The target was a DUF2267 domain-containing protein, possibly represented here by just one of its domains. The site was a mostly helical surface mixing hydrophobic and polar side chains, and the binder was a nanobody.

Target sequence: MTVPSTFVHASRDLERFLLDARDELSHATTHQTWQSVLAVLVTFPARLTAEQGLVFADALPPLLAAMFLQDWDRSQPPKPFAGRAELAREAMAFRGDHNIIPESGIADVARALRRHVEPQAFERALAELPPGARAFWAVE

Starting nanobody: EVQLVESGGGLVQAGESLRLSCAASGSTSNIVMAGWYRQPPGKQREGVAAITFLGKTIYAESVKGRFAISKANAKNTVYLQMNSLRPEDTAVYYCKVHSSHGSYWGQGTQVTVSS

The predicted pose of the binder on its target:
Amino acid sequence: MTVPSTFVHASRDLERFLLDARDELSHATTHQTWQSVLAVLVTFPARLTAEQGLVFADALPPLLAAMFLQDWDRSQPPKPFAGRAELAREAMAFRGDHNIIPESGIADVARALRRHVEPQAFERALAELPPGARAFWAVE
Amino acid sequence: EVQLVESGGGLVQAGESLRLSCAASGSTSNIVMAGWYRQPPGKQREGVAAITFLGKTIYAESVKGRFAISKANAKNTVYLQMNSLRPEDTAVYYCKVHSSHGSYWGQGTQVTVSS
């Protein structure tokens, strides 16, 4: 997917994030990285109500927030949070023939994302979400 | 870098409709999504609706089915059509725009719904 021309500056910030996430995920390309990031951003919001998703979006870099909301499937009721192994399997199953997210992928993306958000705003957003949200984005 | 002007608020009776407008100016080429928030009297600001650059819409449950967010890209304007208004919809309504450089808020427009 190409970034629309109206987002030239947004794509520069997104590129910086994707290069950081690529290194955390040990991927060869930002295209592979983008698929892994999307897998995380589909798995996590499946646990959120609409209001909770708007809270989370406010804490993300603007282009990631827009892409998260764009791809958010709200056709089903929110799922409960699960243990990390099950969440990792859900992320790995996302578009399985296009996505090579590793088993550690949620934590890898979390480490990159936390370097690209305002830390206190991100933690305030997580505090408004269900208890499993903080654990989902936890890093060592 | 982005300036936002809300309009369309006012005093209405329950059951009536209002249409809010949010016109963006300045560095608008970097806008990736927009939304509406509201602050009821004595309460925290809460999200109402958002629209992404590709037109995906999200609504808070309390307004779903009654409110509709839309945009006119050629006019750099975002709208909130508010139907079947209730006294609990009374609030200051704020437009918010997300750009590549951060978030920008409008000044707010008062909506008051009397029973």

All structures and binding effects described here were computed, and none was measured in an experiment. Residues are numbered sequentially along each chain, without an antibody numbering scheme.

In the starting model, CDR1 lay against a hydrophobic patch around target Phe7 and Ala66, CDR2 covered target Leu69, Gln70 and Trp72, and CDR3 joined framework Tyr37 at target Asp58. Each variant was made from the best nanobody so far, the incumbent, and compared with it.

The first variant carried Ile31Phe, at a CDR1 position with no steady target contact. Predicted binding was essentially unchanged, and the edit was not kept. The new ring only grazed target Phe7, probably too little contact to matter.

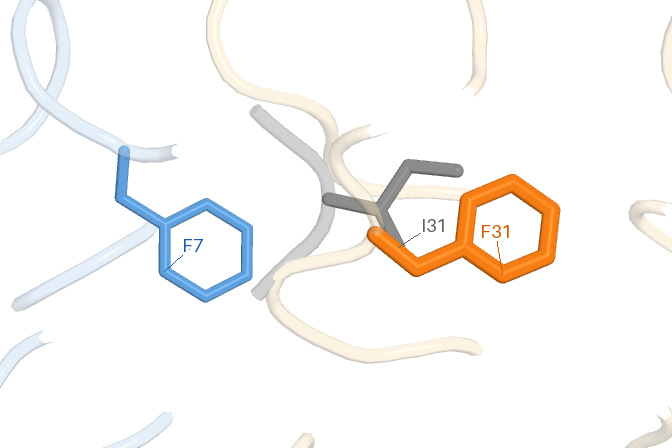
Ile31Phe beside target Phe7, with the old side chain in gray, the new one in orange and the target in blue. In every panel, a dashed line is a polar contact in that particular model; the text follows the consensus of the predictions, so the two can differ.

Ile31Tyr, Val32Ile and Ile58Asp came together. Binder Val32 had packed against target Phe7, Pro62, Leu63 and Ala66, and Ile58 in CDR2 against target Ala50, Leu54, Leu69 and Trp72. The predicted effect was strongly negative, and the nanobody could not be placed reliably. Burying a carboxylate among hydrophobic residues was a plausible cause, though no edit was isolated.

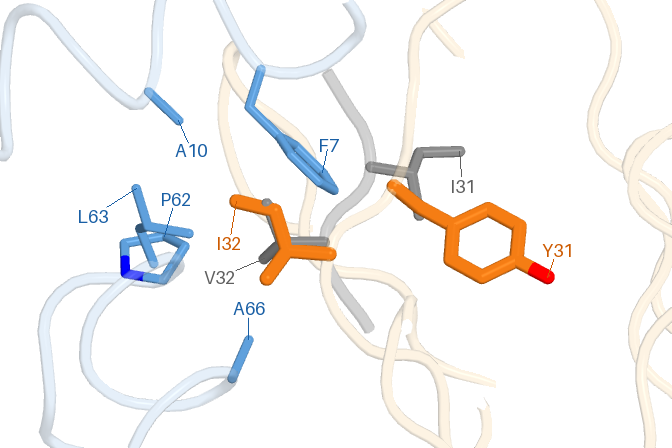
Val32Ile and Ile31Tyr laid onto the incumbent's pose, near target Phe7, Pro62, Leu63 and Ala66.

Lys56Trp replaced a CDR2 lysine that hydrogen-bonded to the backbone of target Leu69 and Trp72 and rested against Gln70. It was predicted to impair binding severely, and no dependable pose emerged. A slender lysine can reach backbone carbonyls that a rigid indole probably could not.

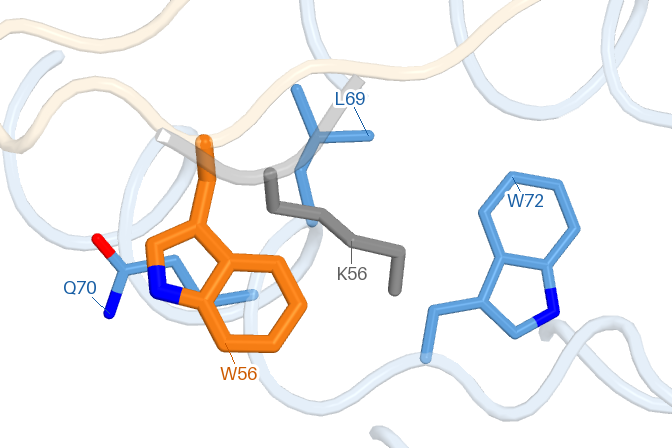
Lys56Trp with target Leu69, Gln70 and Trp72.

The next variant combined Ser29Asp, Phe53Leu and Ile58Arg. Ser29 in CDR1 had brushed target Thr6 and Phe7, Phe53 in CDR2 had contacted target Pro4, Phe7, Ala66 and Met67, and binder Ile58 occupied its hydrophobic patch. Predicted binding was far weaker, with no trustworthy placement, so the starting design remained the incumbent. Charge at binder position 58 was again a suspect, but the other edits may have contributed.

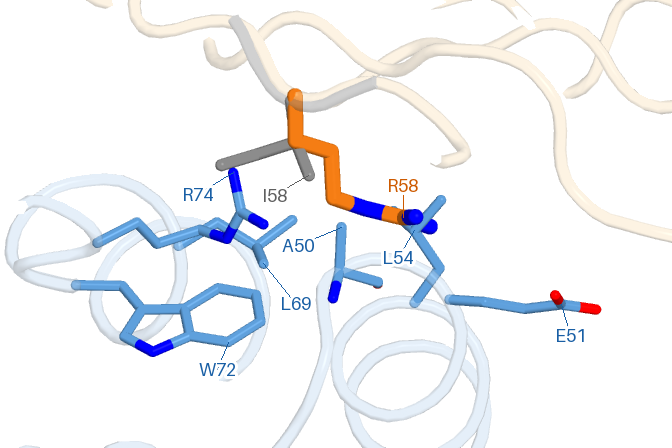
Ile58Arg laid onto the incumbent's pose, among target Ala50, Leu54, Leu69 and Trp72.

Ile58Val shortened that same hydrophobic side chain, accompanied by Ser100Asn and His101Asp in CDR3, where the old residues touched target Ala10 and His9, respectively. The predicted effect was positive, and all three edits were carried forward. Val58 retained target Ala50, Leu54 and Trp72 but lost Leu69. Asn100 only skimmed target Ala10, Ser11 and Leu63, and Asp101 had no steady partner. These sparser contacts did not explain the gain.

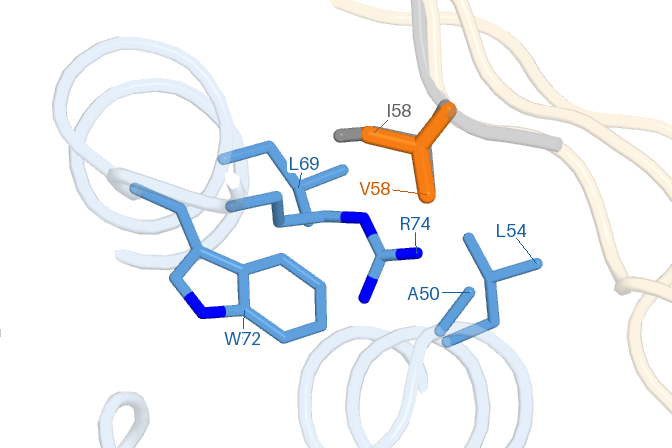
Ile58Val with target Ala50, Leu54, Leu69 and Trp72.

His98Trp enlarged a CDR3 residue that, in the new incumbent, lay against target Pro62. It was predicted to improve binding and was kept. Tryptophan preserved that contact, packed against target Ala57 and hydrogen-bonded to its backbone. Binder Tyr37 and Lys56 also gained hydrogen bonds to the backbone of target Leu54 and Gln70, respectively. The indole likely suited this spot by pairing a broad surface with a hydrogen-bond donor.

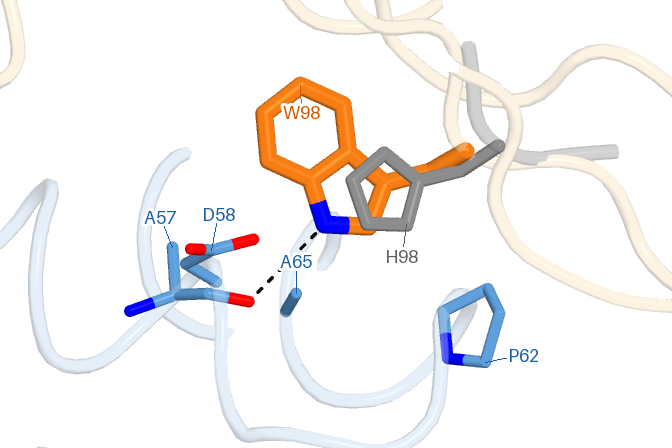
His98Trp with target Ala57, Asp58, Pro62 and Ala65.

Met33Ala trimmed a CDR1 side chain that touched target Ala65, Ala66 and Leu69. Predicted binding was stronger, and this variant became the incumbent. Alanine reached only target Ala66, but binder Trp98 now packed against target Ala65, and binder Asn100 against target Leu63. Removing bulk may have let CDR3 settle closer, a reason to inspect an edit's neighbors too.

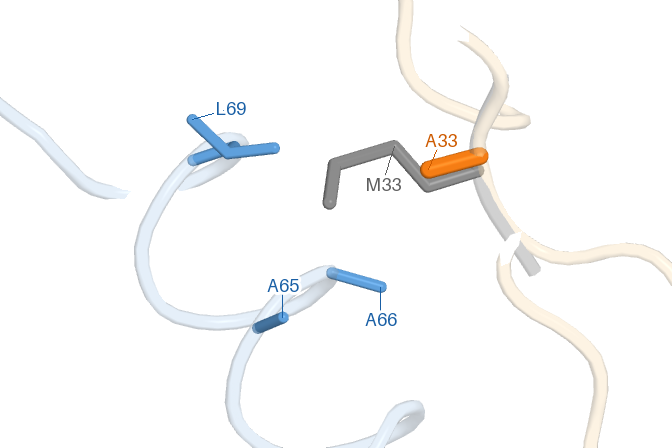
Met33Ala with target Ala65, Ala66 and Leu69.

Lys96Tyr changed the CDR3 lysine that formed a salt bridge with target Asp58 and hydrogen-bonded to its backbone. The predicted effect was large and negative. Tyrosine still hydrogen-bonded to that aspartate, but the salt bridge disappeared, as did packing on it by binder Trp105. A new contact between binder Trp98 and target Leu69 apparently could not offset the lost charge pairing.

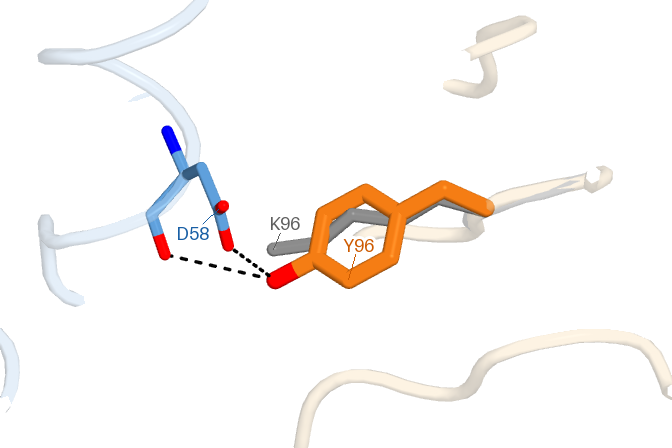
Lys96Tyr beside target Asp58.

Leu54Ala, Ser99Ala and Asn100Leu were tried together. Binder Leu54 in CDR2 had rested on target Gln70, while in CDR3 Ser99 had grazed target Pro62 and Asn100 had met target Leu63. Predicted binding held about level, and the incumbent stayed. Leu100 added target Phe7 while Ala54 nearly lost Gln70, so a gain and a loss may have cancelled.

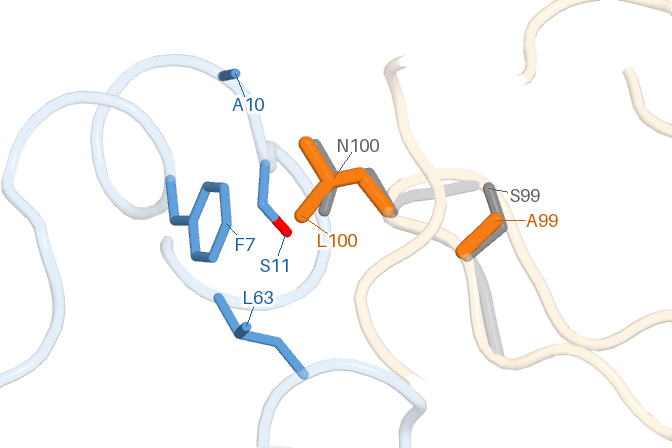
Asn100Leu and Ser99Ala with target Phe7, Ala10, Ser11 and Leu63.

Tyr59Phe removed a hydroxyl from a CDR2 residue in light contact with target Ala50. The predicted effect was neutral, and the edit was dropped. Phenylalanine made the same glancing contact, suggesting that the hydroxyl contributed little.

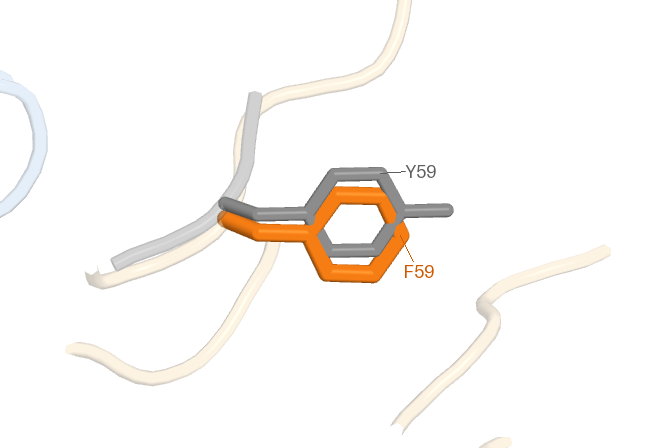
Tyr59Phe, with no target residue close enough to be drawn.

Another variant joined Ala33Tyr, Trp98Tyr and Asn100Ser. Binder Ala33 had touched target Ala66, Trp98 had covered target Ala57, Pro62 and Ala65, and Asn100 had met target Leu63. The combination was predicted to impair binding greatly. Tyr33 reached the same residues as the earlier methionine, Tyr98 hydrogen-bonded to target Asp58 instead of Ala57, and Ser100 touched target Ala10. Binder Tyr37, Lys96 and Trp105 all lost contacts. Renewed bulk at position 33 and loss of the indole could both have disturbed the fit.

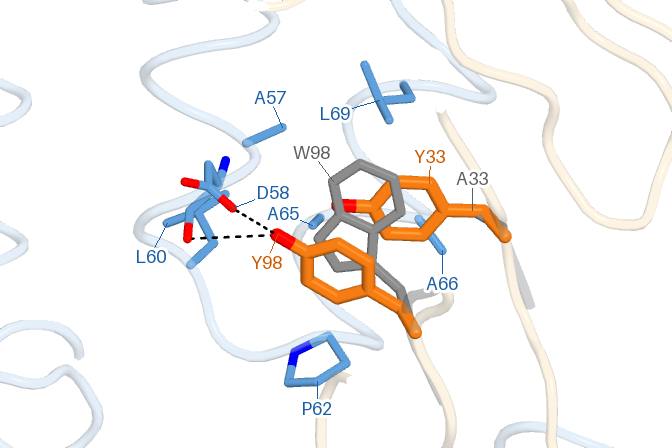
Trp98Tyr and Ala33Tyr with target Ala57, Asp58, Pro62, Ala65, Ala66 and Leu69.

Thr52Ala, Leu54Glu and Tyr59Phe all fell in CDR2. Binder Thr52 had packed against target Leu69 and Gln70 and hydrogen-bonded to the latter. Binder Leu54 also touched that glutamine, and Tyr59 grazed target Ala50. Predicted binding scarcely moved, leaving the incumbent in place. Ala52 kept the packing without the hydrogen bond, and binder Lys56 lost its bond to target Gln70. Compensation may have come from a bond between the Glu54 backbone and that glutamine, and from new packing by binder Ala50 and Phe53.

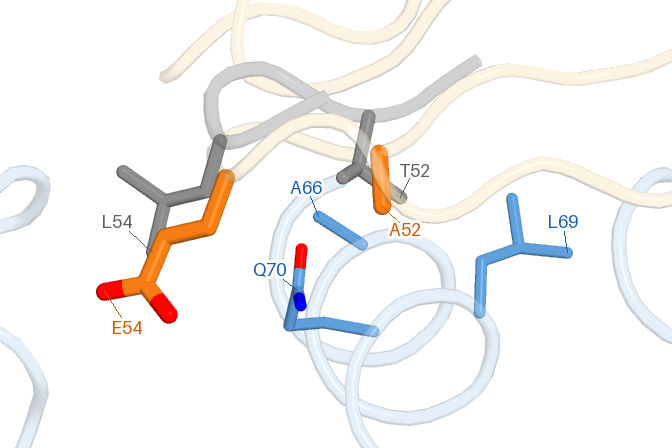
Thr52Ala and Leu54Glu with target Ala66, Leu69 and Gln70.

Ala50Val, Val58Trp and Gly102Pro followed. Binder Ala50 in CDR2 had lightly touched target Leu54 and Leu69, Val58 sat against target Ala50, Leu54 and Trp72, and Gly102 in CDR3 skimmed target Pro62. Predicted binding was much weaker, and the pose was uncertain. Crowding in CDR2 or a proline-constrained CDR3 backbone could have been responsible.

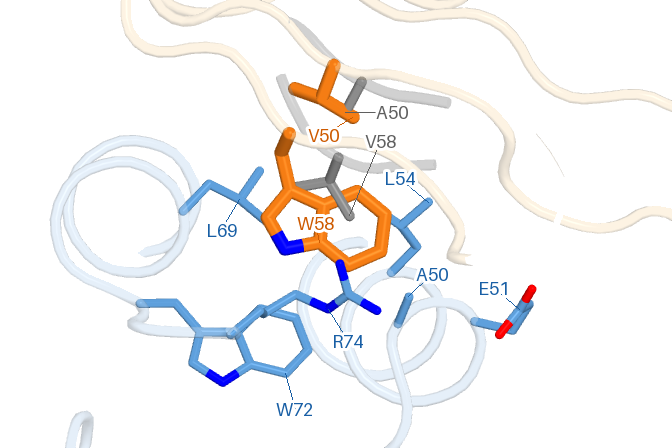
Val58Trp and Ala50Val with target Ala50, Leu54, Leu69 and Trp72.

Trp98Leu removed the indole that bonded to the backbone of target Ala57 and covered Ala57, Pro62 and Ala65. The predicted effect was negative. Leucine only brushed target Pro62, Ala65 and Ala66, and binder Tyr37 and Lys96 lost contacts as well. Hydrophobic character alone seemed insufficient without tryptophan's reach and donor group.

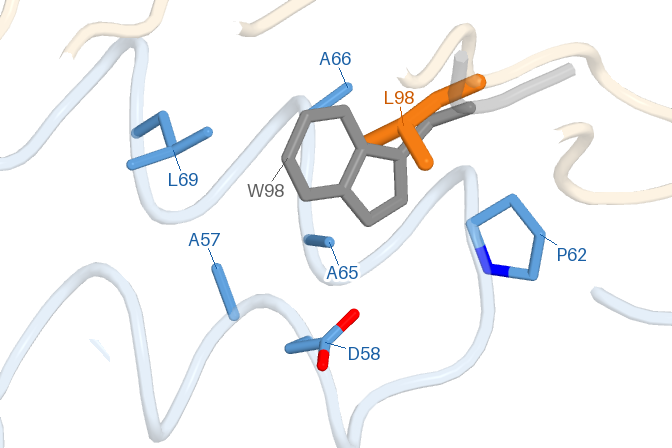
Trp98Leu with target Ala57, Pro62, Ala65 and Ala66.

Phe53Val altered a CDR2 residue that by then only grazed target Phe7. Binding was predicted to stay much the same, and the edit was not adopted. Valine made a similarly faint contact, so the ring appeared dispensable in this incumbent.

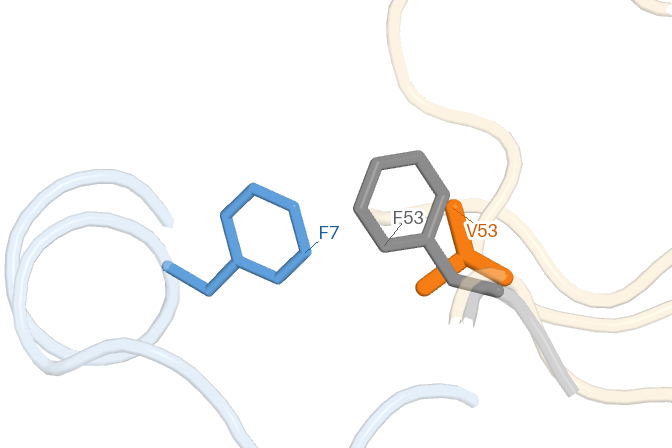
Phe53Val beside target Phe7.

Thr52Pro replaced the threonine that lay against target Leu69 and Gln70 and hydrogen-bonded to the glutamine. Predicted binding was weaker. Proline kept the packing and binder Trp98 gained target Leu69, but binder Lys56 lost its hold on target Gln70 and Trp72. Since alanine had been tolerated here alongside other edits, distortion of the loop seemed a likelier cause than the missing hydroxyl alone.

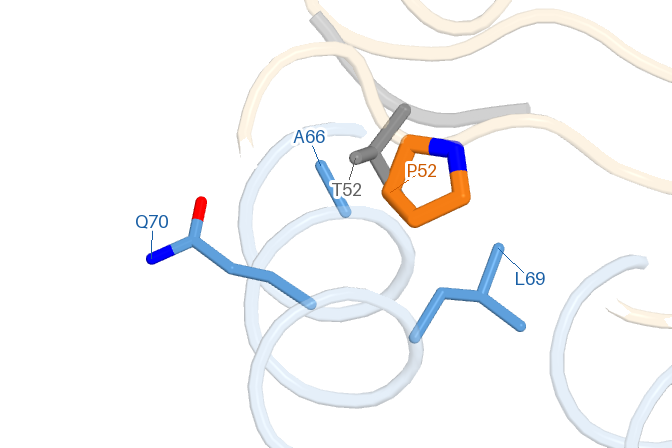
Thr52Pro with target Ala66, Leu69 and Gln70.

The best design overall carried Met33Ala, Ile58Val, His98Trp, Ser100Asn and His101Asp. Its predicted binding was far stronger than that of the starting nanobody, and its interface was modelled with confidence.

Final nanobody: EVQLVESGGGLVQAGESLRLSCAASGSTSNIVAAGWYRQPPGKQREGVAAITFLGKTVYAESVKGRFAISKANAKNTVYLQMNSLRPEDTAVYYCKVWSNDGSYWGQGTQVTVSS

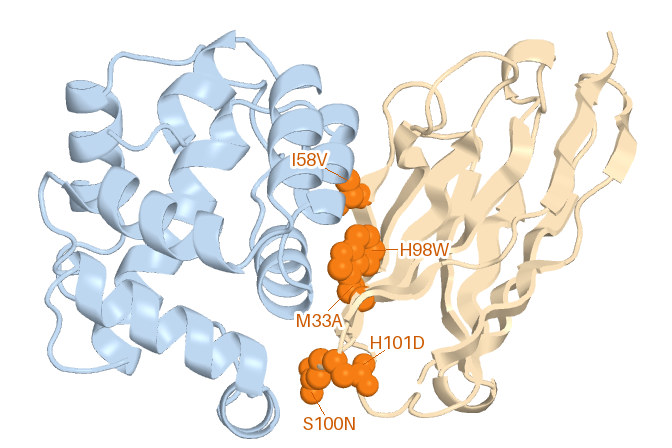
The final complex, with the target in pale blue, the binder in pale orange and the side chains that differ from the start as orange spheres.

Against this target, the predictions favored tryptophan at binder position 98, spanning target Ala57, Pro62 and Ala65, together with a small residue at position 33. They also favored keeping two binder lysines: Lys96 to pair with target Asp58, supported by framework Tyr37 and Trp105, and Lys56 to bond to the backbone of target Gln70 and Trp72. Modest hydrophobic side chains completed the modelled interface, with binder Val32 on target Phe7, Leu63 and Ala66, and binder Val58 on target Ala50, Leu54 and Trp72. Binder Thr52 met target Leu69 and Gln70.

Binder positions 31, 53, 54, 59, 99 and 100 each accepted some change with little predicted effect. The predictions argued against aromatic replacements for either lysine, smaller residues at position 98 and proline at position 52. Less certainly, because those edits came in groups, they also disfavored bulky tyrosine at position 33 and a charged or large residue at position 58.